Interviewer: The target is a bacterial stress-response A/B barrel domain-containing protein: MFLPPFRSFVSTMPRLAHQVFFTTKDRSDETINALLDDCQTYLNDHPGLVSFAVGRCEPEYDRPVNMDFDVVLHTVFEDRAAHDAYQTAPRHLEFIERQKPNWAEVRVFDSNLRD

The starting antibody Fv is: VH: QVQLVQSGAEVKKPGSSVKVSCKASGGTFDASKTSWVRQAPGQGLEYLGEVSNFSDKTNYNKKFKGRVTITADKSTSTAYMELSSLRSEDTAVYYCARREFRDFFFGFALDYWGQGTMVTVSS VL: DVVMTQSPLSLPVTLGQPASISCRSSQSLVFFNGNNLLNWFQQRPGQSPRRLIYKASTRDSGVPDRFSGSGSGTDFTLKISRVEAEDVGVYYCMQDLETPYTFGQGTKLEIK

Structure prediction before any mutation:
Amino acid sequence: MFLPPFRSFVSTMPRLAHQVFFTTKDRSDETINALLDDCQTYLNDHPGLVSFAVGRCEPEYDRPVNMDFDVVLHTVFEDRAAHDAYQTAPRHLEFIERQKPNWAEVRVFDSNLRD
Amino acid sequence: QVQLVQSGAEVKKPGSSVKVSCKASGGTFDASKTSWVRQAPGQGLEYLGEVSNFSDKTNYNKKFKGRVTITADKSTSTAYMELSSLRSEDTAVYYCARREFRDFFFGFALDYWGQGTMVTVSS
Amino acid sequence: DVVMTQSPLSLPVTLGQPASISCRSSQSLVFFNGNNLLNWFQQRPGQSPRRLIYKASTRDSGVPDRFSGSGSGTDFTLKISRVEAEDVGVYYCMQDLETPYTFGQGTKLEIK
């Protein structure tokens, strides 16, 4: 039995890493912990989210690392479409509404990941 | 293309209420806010308040002392503004405006405006 | 509330000549990352307002190059490099940093 050449639909869309570095206005533990908690509550568990981590700046390295941030959000989405849907999801917009008054600076890095 | 269509003109008596609807087509209603702005004849623009269509949270201009209620109905992509205890000085064109999510840094901006609804308050 | 003050309130201009409208806020409109939350709207006679400029200096989609915005902090300017007949109307600045959002009084632009 000879099977024809397999023509499968193969996704060519790379996974998208979405990394965000927040600096808060007052840089207090209370403000930073509130941001960490809201990231966990509002930004986790979105469709197509394959990796989620949130954390604080590591303060103790003596080498020249960038320490000009308070919180990092590290997410990986299965493709660009999943990330685009996340951007306009109601829970994501609620996060922005709750936390944006506390931000001094936000830096966003979006990367296409190699498989 | 986002379009906002408002309900028709109304003539009201002092002391009554008016409810103006604003139906959106196009875009993503849940990714936006609906703001209400009025313009009395020959006058400038005045912000009444807004609703976050995604959370139902509201923000009102305190000048109106609780006479304004703004709501959103996700199922019909329609926002409403109700103004109670009407006075003759409430005679104005009432506009809805849709604030679309721009990006993470700016949030929302007034992008699209309805055609306006004339509300006339007279005895 | 943030008070927005425009000048002039009436601006007669000869066709083809430049126009300039000033807007001053009672407090800084600088937001995080240095962006100024200042908008310019045009309202042609009988029409709804239309946004021209946001972030103080960014033209909205479809707005001609002759419109430009500048300024930061509390002082902002809308310029029209060469006024055309369709530019007749009232121009408003608006801050969207703090609720209630507030508009300037408006500048009526007319062709003289």
């Amino acid at each position: 039995m000879f099977l024809p050449p397999f023509r499968s639909f193969v996704s060519t869309m790379p996974r998208l890493a979405h990394q965000v570095f927040f600096t808060t206005k007052d840089r207090s533990d209370e403000t930073i912990n509130a941001l960490l908690d809201d990231c966990q509550t509002y930004l986790n568990d979105h469709p197509g989210l394959v990796s989620f981590a949130v954390g604080r700046c590591e303060p103790e390295y003596d080498r020249p690392v960038n320490m000009d941030f308070d919180v990092v959000l590290h997410t990986v989405f299965e493709d660009r479409a999943a990330h685009d849907a996340y951007q306009t999801a109601p829970r994501h917009l609620e996060f922005i509404e709750r936390q944006k008054p506390n931000w001094a600076e936000v830096r966003v890095f979006d990367s296409n990941l190699r498989d | 293309q986002v379009q906002l269509v408002q309900s028709g003109a109304e003539v009201k008596k002092p002391g009554s209420s008016v409810k103006v609807s604003c139906k959106a087509s196009g875009g993503t209603f849940d990714a936006s806010k609906t703001s209400w702005v009025r313009q009395a004849p020959g006058q400038g623009l005045e912000y009444l308040g807004e609703v976050s269509n995604f959370s139902d949270k509201t923000n009102y201009n305190k000048k109106f002392k609780g006479r304004v209620t703004i709501t959103a109905d996700k199922s019909t992509s329609t926002a409403y503004m109700e103004l109670s205890s009407l006075r003759s000085e409430d005679t104005a064109v009432y506009y809805c405006a849709r604030r679309e999510f721009r990006d993470f840094f700016f949030g929302f901006a007034l992008d699209y405006w309805g055609q306006g609804t004339m509300v006339t308050v007279s005895s | 509330d943030v008070v927005m003050t425009q000048s002039p309130l009436s601006l007669p201009v000869t066709l083809g000549q430049p126009a300039s409208i000033s807007c001053r806020s009672s407090q800084s409109l600088v937001f995080f990352n240095g962006n100024n939350l200042l908008n310019w709207f045009q309202q042609r006679p009988g029409q709804s307002p239309r946004r021209l400029i946001y972030k103080a200096s960014t033209r909205d989609s479809g707005v001609p190059d002759r419109f430009s915005g500048s300024g930061s902090g509390t002082d902002f300017t809308l310029k029209i490099s060469r006024v055309e007949a369709e530019d007749v109307g009232v121009y408003y600045c608006m801050q969207d940093l703090e609720t209630p959002y507030t508009f300037g009084q408006g500048t009526k632009l007319e062709i003289k």

Designer: Every structure and binding effect discussed here is a computer prediction, not a measurement.

Interviewer: Numbering each chain sequentially, what does VH K57H/F105H do?

Designer: The modelled interface deteriorates sharply. In the parent, VH Lys57 in CDR-H2 lies against target Glu97, near the like-charged Arg98, while VH Phe105 in CDR-H3 covers target Val106 and Val108. Histidine may be too polar for those valines, but the variant has no reliable pose, and the two effects cannot be separated.

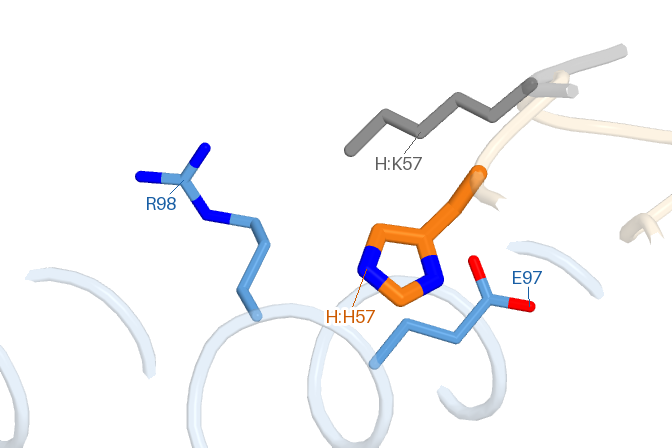
VH K57H beside target Glu97 and Arg98, with the old side chain gray, the new one orange and target residues blue. The close-ups each come from a single predicted structure, whose polar contacts are dashed; the description keeps to bonds found in a majority of the models.

Interviewer: What about VH F54Y with VL N33T?

Designer: The pair is expected to hurt badly. VH Phe54 in CDR-H2 rests on a target helix at Pro90, Leu93, Glu94 and Glu97, and VL Asn33 in CDR-L1 hydrogen-bonds to the backbone of target Val106. The added hydroxyl may fit poorly, or the shorter threonine may not reach, but there is no dependable structure to tell us.

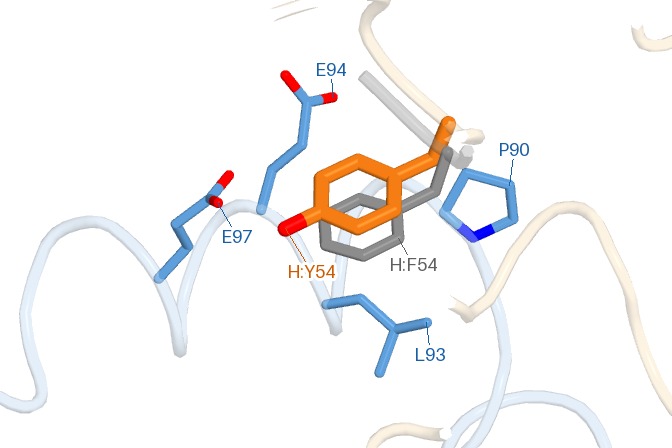
VH F54Y with target Pro90, Leu93, Glu94 and Glu97.

Interviewer: And VH S55K?

Designer: It is predicted to be very damaging. VH Ser55 in CDR-H2 touches target Glu94 and hydrogen-bonds to Glu97. Lysine looks attractive beside two glutamates, yet the binder can no longer be placed with confidence. Perhaps size matters more than charge here.

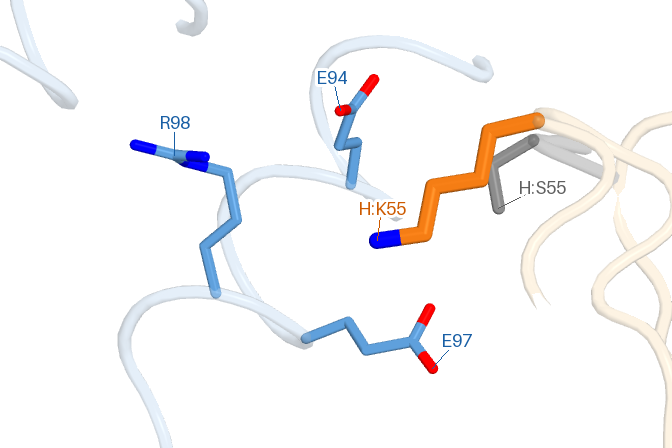
VH S55K near target Glu94, Glu97 and Arg98.

Interviewer: How does VH F105V fare?

Designer: The modelled interaction gets much weaker, with no clear binding mode. Valine is still hydrophobic, but it is short and branches next to the backbone, so it may fail to reach target Val106 and Val108 as the ring does.

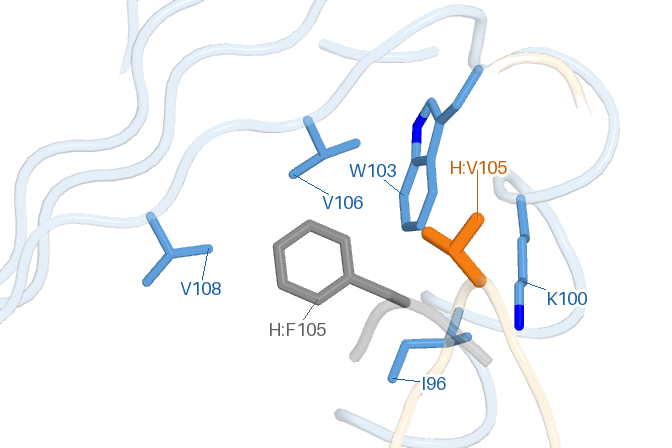
VH F105V with target Ile96, Trp103, Val106 and Val108.

Interviewer: What comes of VH K33H/K57N?

Designer: This is expected to hurt greatly. VH Lys33 in CDR-H1 forms a salt bridge with target Glu97, which VH Lys57 also touches. The new contacts are uncertain, but removing both positive charges around that carboxylate is a plausible cause.

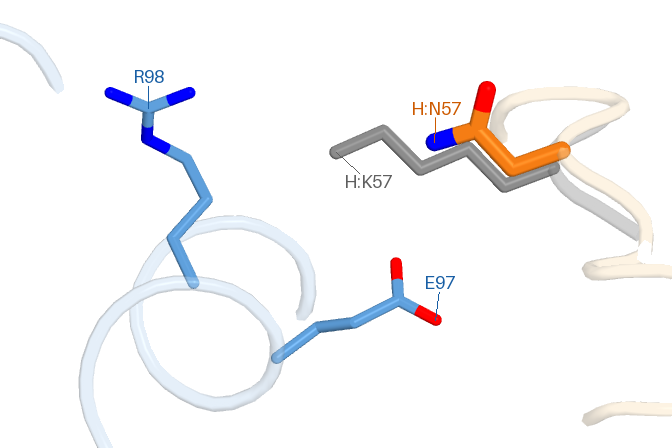
VH K57N beside target Glu97 and Arg98.

Interviewer: And VH S55Y/F106V?

Designer: The modelled interface deteriorates severely, leaving no trustworthy pose. Tyrosine replaces the small serine beside target Glu94 and Glu97 and may crowd the helix. VH Phe106 in CDR-H3 only grazes target Lys100, though valine there could still alter the loop.

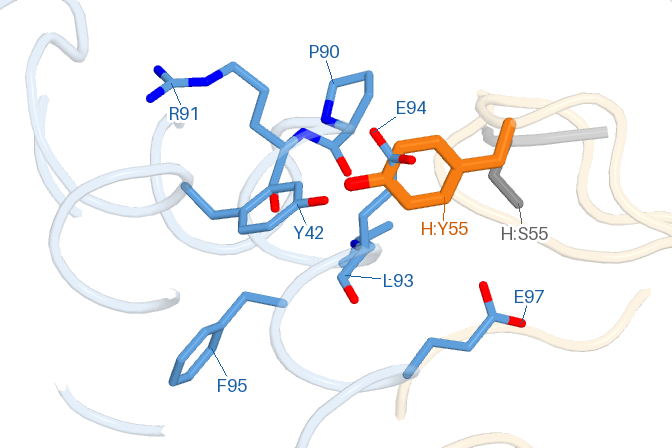
VH S55Y among target residues including Pro90, Leu93, Glu94 and Glu97.

Interviewer: What happens with VH S55K/F104I?

Designer: It is predicted to be highly damaging. VH Phe104 in CDR-H3 sits in a hydrophobic patch of target Phe22, Ile96, Trp103, Val106 and Val108, and where isoleucine would sit is unresolved. Since S55K alone already costs so much, this round says little about F104I.

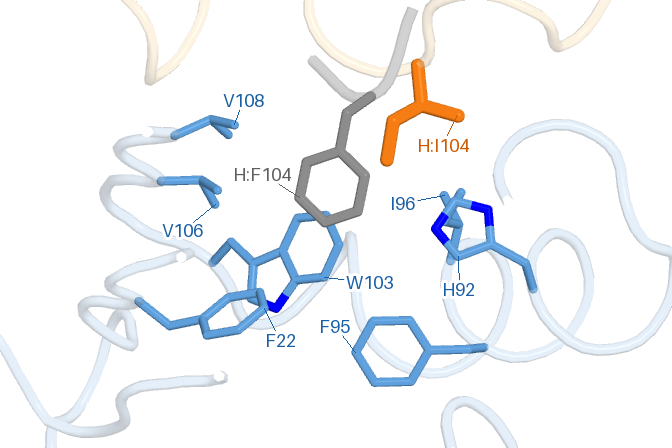
VH F104I with target Phe22, Ile96, Trp103, Val106 and Val108.

Interviewer: How about VH F54V?

Designer: The modelled interaction gets far weaker. No convincing complex emerges, and valine probably cannot cover the helix from target Pro90 to Glu97 as a broad ring can.

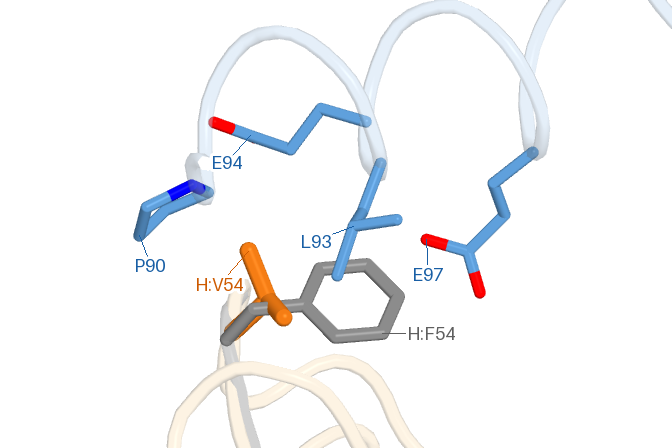
VH F54V beside target Pro90, Leu93, Glu94 and Glu97.

Interviewer: And VH F101M?

Designer: That is expected to hurt a great deal, so the starting design remains the parent. VH Phe101 in CDR-H3 presses against target Leu93 and Ile96. Flexible methionine may be a poor substitute for a rigid, flat surface, though its placement is uncertain.

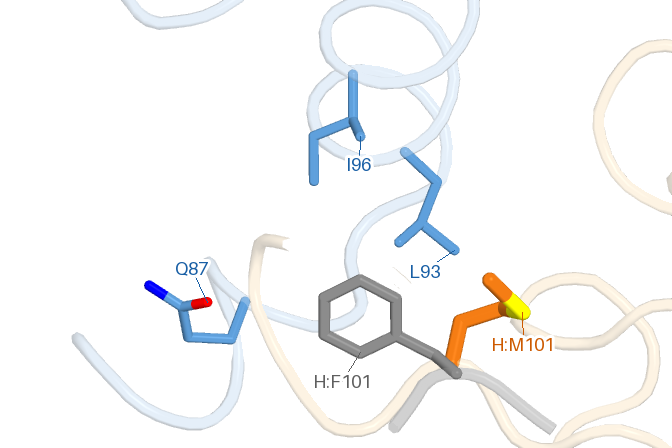
VH F101M near target Gln87, Leu93 and Ile96.

Interviewer: What does VH T34I/A109Q do?

Designer: The modelled interface improves, and this becomes the parent. Neither position, in CDR-H1 and CDR-H3 respectively, touches the target consistently before or after, and VH Phe105 loses its contact with target Val106. The contacts do not explain the gain; an effect on loop shape is one possibility.

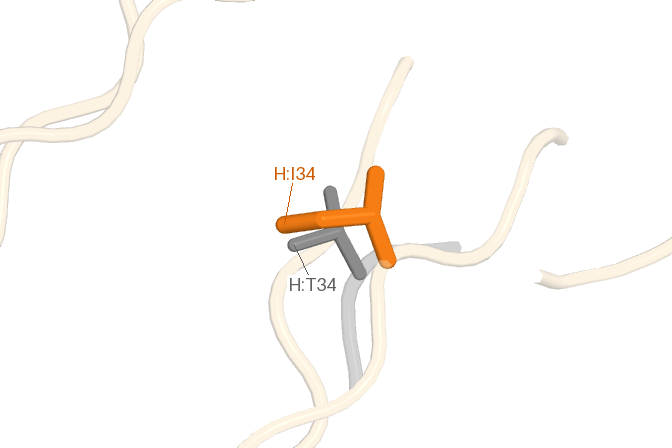
VH T34I, with no target residue close enough to draw.

Interviewer: What about VH F108L on that parent?

Designer: The modelled interaction gets weaker, so phenylalanine stays. In CDR-H3 it leans on target Leu93, whereas leucine finds no lasting contact. Its neighbours shift: VH Phe104 trades target Val106 for His92, VH Phe105 regains Val106, and VH Phe106 takes over Ile96 from VH Phe101. VL Asn33 also loses its hydrogen bond to the target backbone. The ring may therefore help position the surrounding loops.

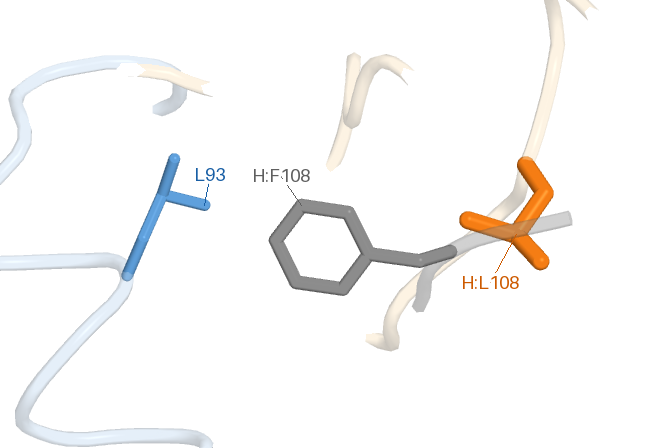
VH F108L beside target Leu93.

Interviewer: And VH F104I by itself?

Designer: It is predicted to be advantageous and is carried forward. Phenylalanine nestles against target Ile96, Trp103, Val106 and Val108, while isoleucine only brushes Ile96, Lys100 and the two valines. However, VL Phe32 gains contacts with target Lys100 and Ala104, so the smaller side chain may let CDR-L1 settle closer. A change from a losing pair can deserve its own test.

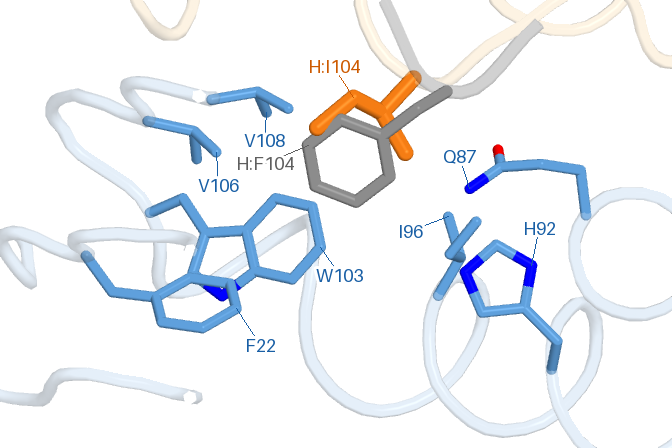
VH F104I among target residues including Gln87, Ile96, Trp103, Val106 and Val108.

Interviewer: How does VH S55G/F105W turn out?

Designer: The modelled interface deteriorates, and neither change is kept. Glycine lacks serine's hydrogen bond to target Glu97 and hardly reaches Glu94, while tryptophan simply keeps the contact with target Val108. VH Phe108 picks up target Glu97, but VH Ser52 loses its hydrogen bond to it, and VL Phe32 leaves target Lys100. A looser loop or the added bulk could be responsible.

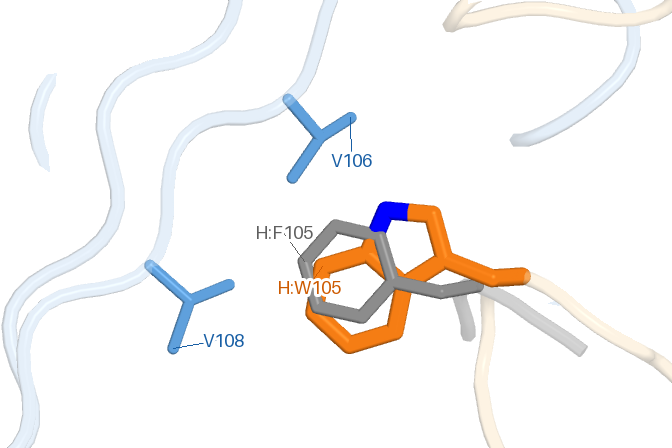
VH F105W with target Val106 and Val108.

Interviewer: What about VH S52H/K57Y?

Designer: The pair is predicted to be severely damaging. In the parent's CDR-H2, Ser52 hydrogen-bonds to target Glu97 and Lys57 sits near target Arg98. Any relief of charge repulsion may be outweighed by fitting two rings beside the helix, although no reliable pose confirms that.

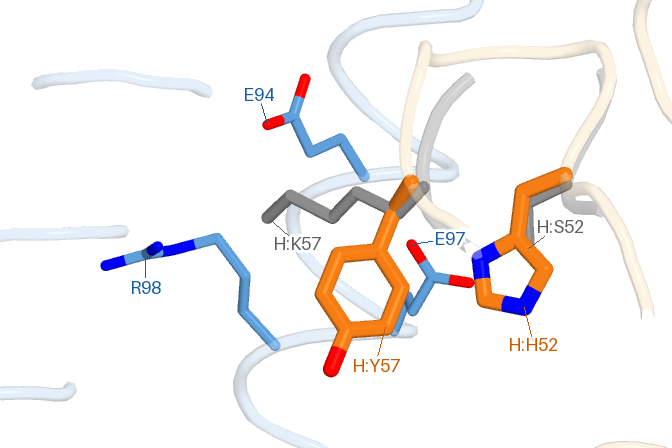
VH S52H/K57Y near target Glu94, Glu97 and Arg98.

Interviewer: And VH F105L with VL F31E?

Designer: The modelled interaction gets much stronger, and both changes are kept. VL Phe31 in CDR-L1 lies along target Lys100; glutamate preserves that contact and adds a salt bridge. Leucine still covers target Val108. VH Phe101 gains target Gln87, Thr88 and His92, while VH Ser52 and Ser55 lose their hydrogen bonds to target Glu97. The new charge pair is an appealing explanation, but neither change is tested alone.

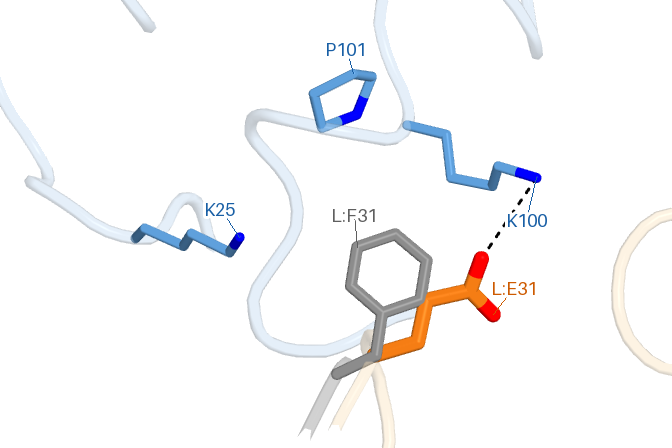
VL F31E with target Lys25, Lys100 and Pro101.

Interviewer: Which design is best overall?

Designer: The one carrying VH T34I/F104I/F105L/A109Q and VL F31E. Its interface is confidently modelled and greatly improved over the start: VH: QVQLVQSGAEVKKPGSSVKVSCKASGGTFDASKISWVRQAPGQGLEYLGEVSNFSDKTNYNKKFKGRVTITADKSTSTAYMELSSLRSEDTAVYYCARREFRDILFGFQLDYWGQGTMVTVSS VL: DVVMTQSPLSLPVTLGQPASISCRSSQSLVEFNGNNLLNWFQQRPGQSPRRLIYKASTRDSGVPDRFSGSGSGTDFTLKISRVEAEDVGVYYCMQDLETPYTFGQGTKLEIK

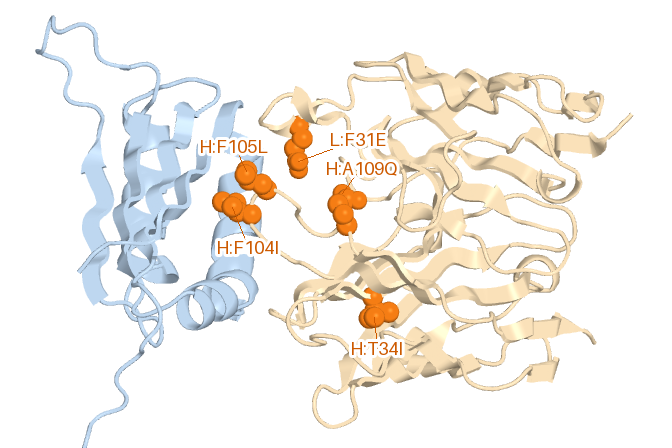
The final complex, with the target pale blue, the binder pale orange and side chains that differ from the start as orange spheres.

Interviewer: So what does this target want from a binder?

Designer: The predictions favor phenylalanines at VH 54, 101 and 108, gathered around Leu93 on the target helix. A non-aromatic replacement at any of them is expected to hurt. At VH 104 and 105, medium aliphatic side chains serve well. VH Ile104 ends up against target Ile96 and Trp103, with a backbone hydrogen bond to Gln87, and VH Leu105 meets target Val108.

They also favor complementary charges around that hydrophobic core, with VH Lys33 facing target Glu97 and VL Glu31 facing target Lys100. VL Phe32 covers target Trp103 and its neighbours, while VL Asn33 hydrogen-bonds to the target strand's backbone at Ala104 and Val106.

They argue against lysine at VH 55 and valine at VH 105. Less certainly, since the evidence comes from paired changes, they discourage adding bulk to CDR-H2 or removing the lysines around target Glu97.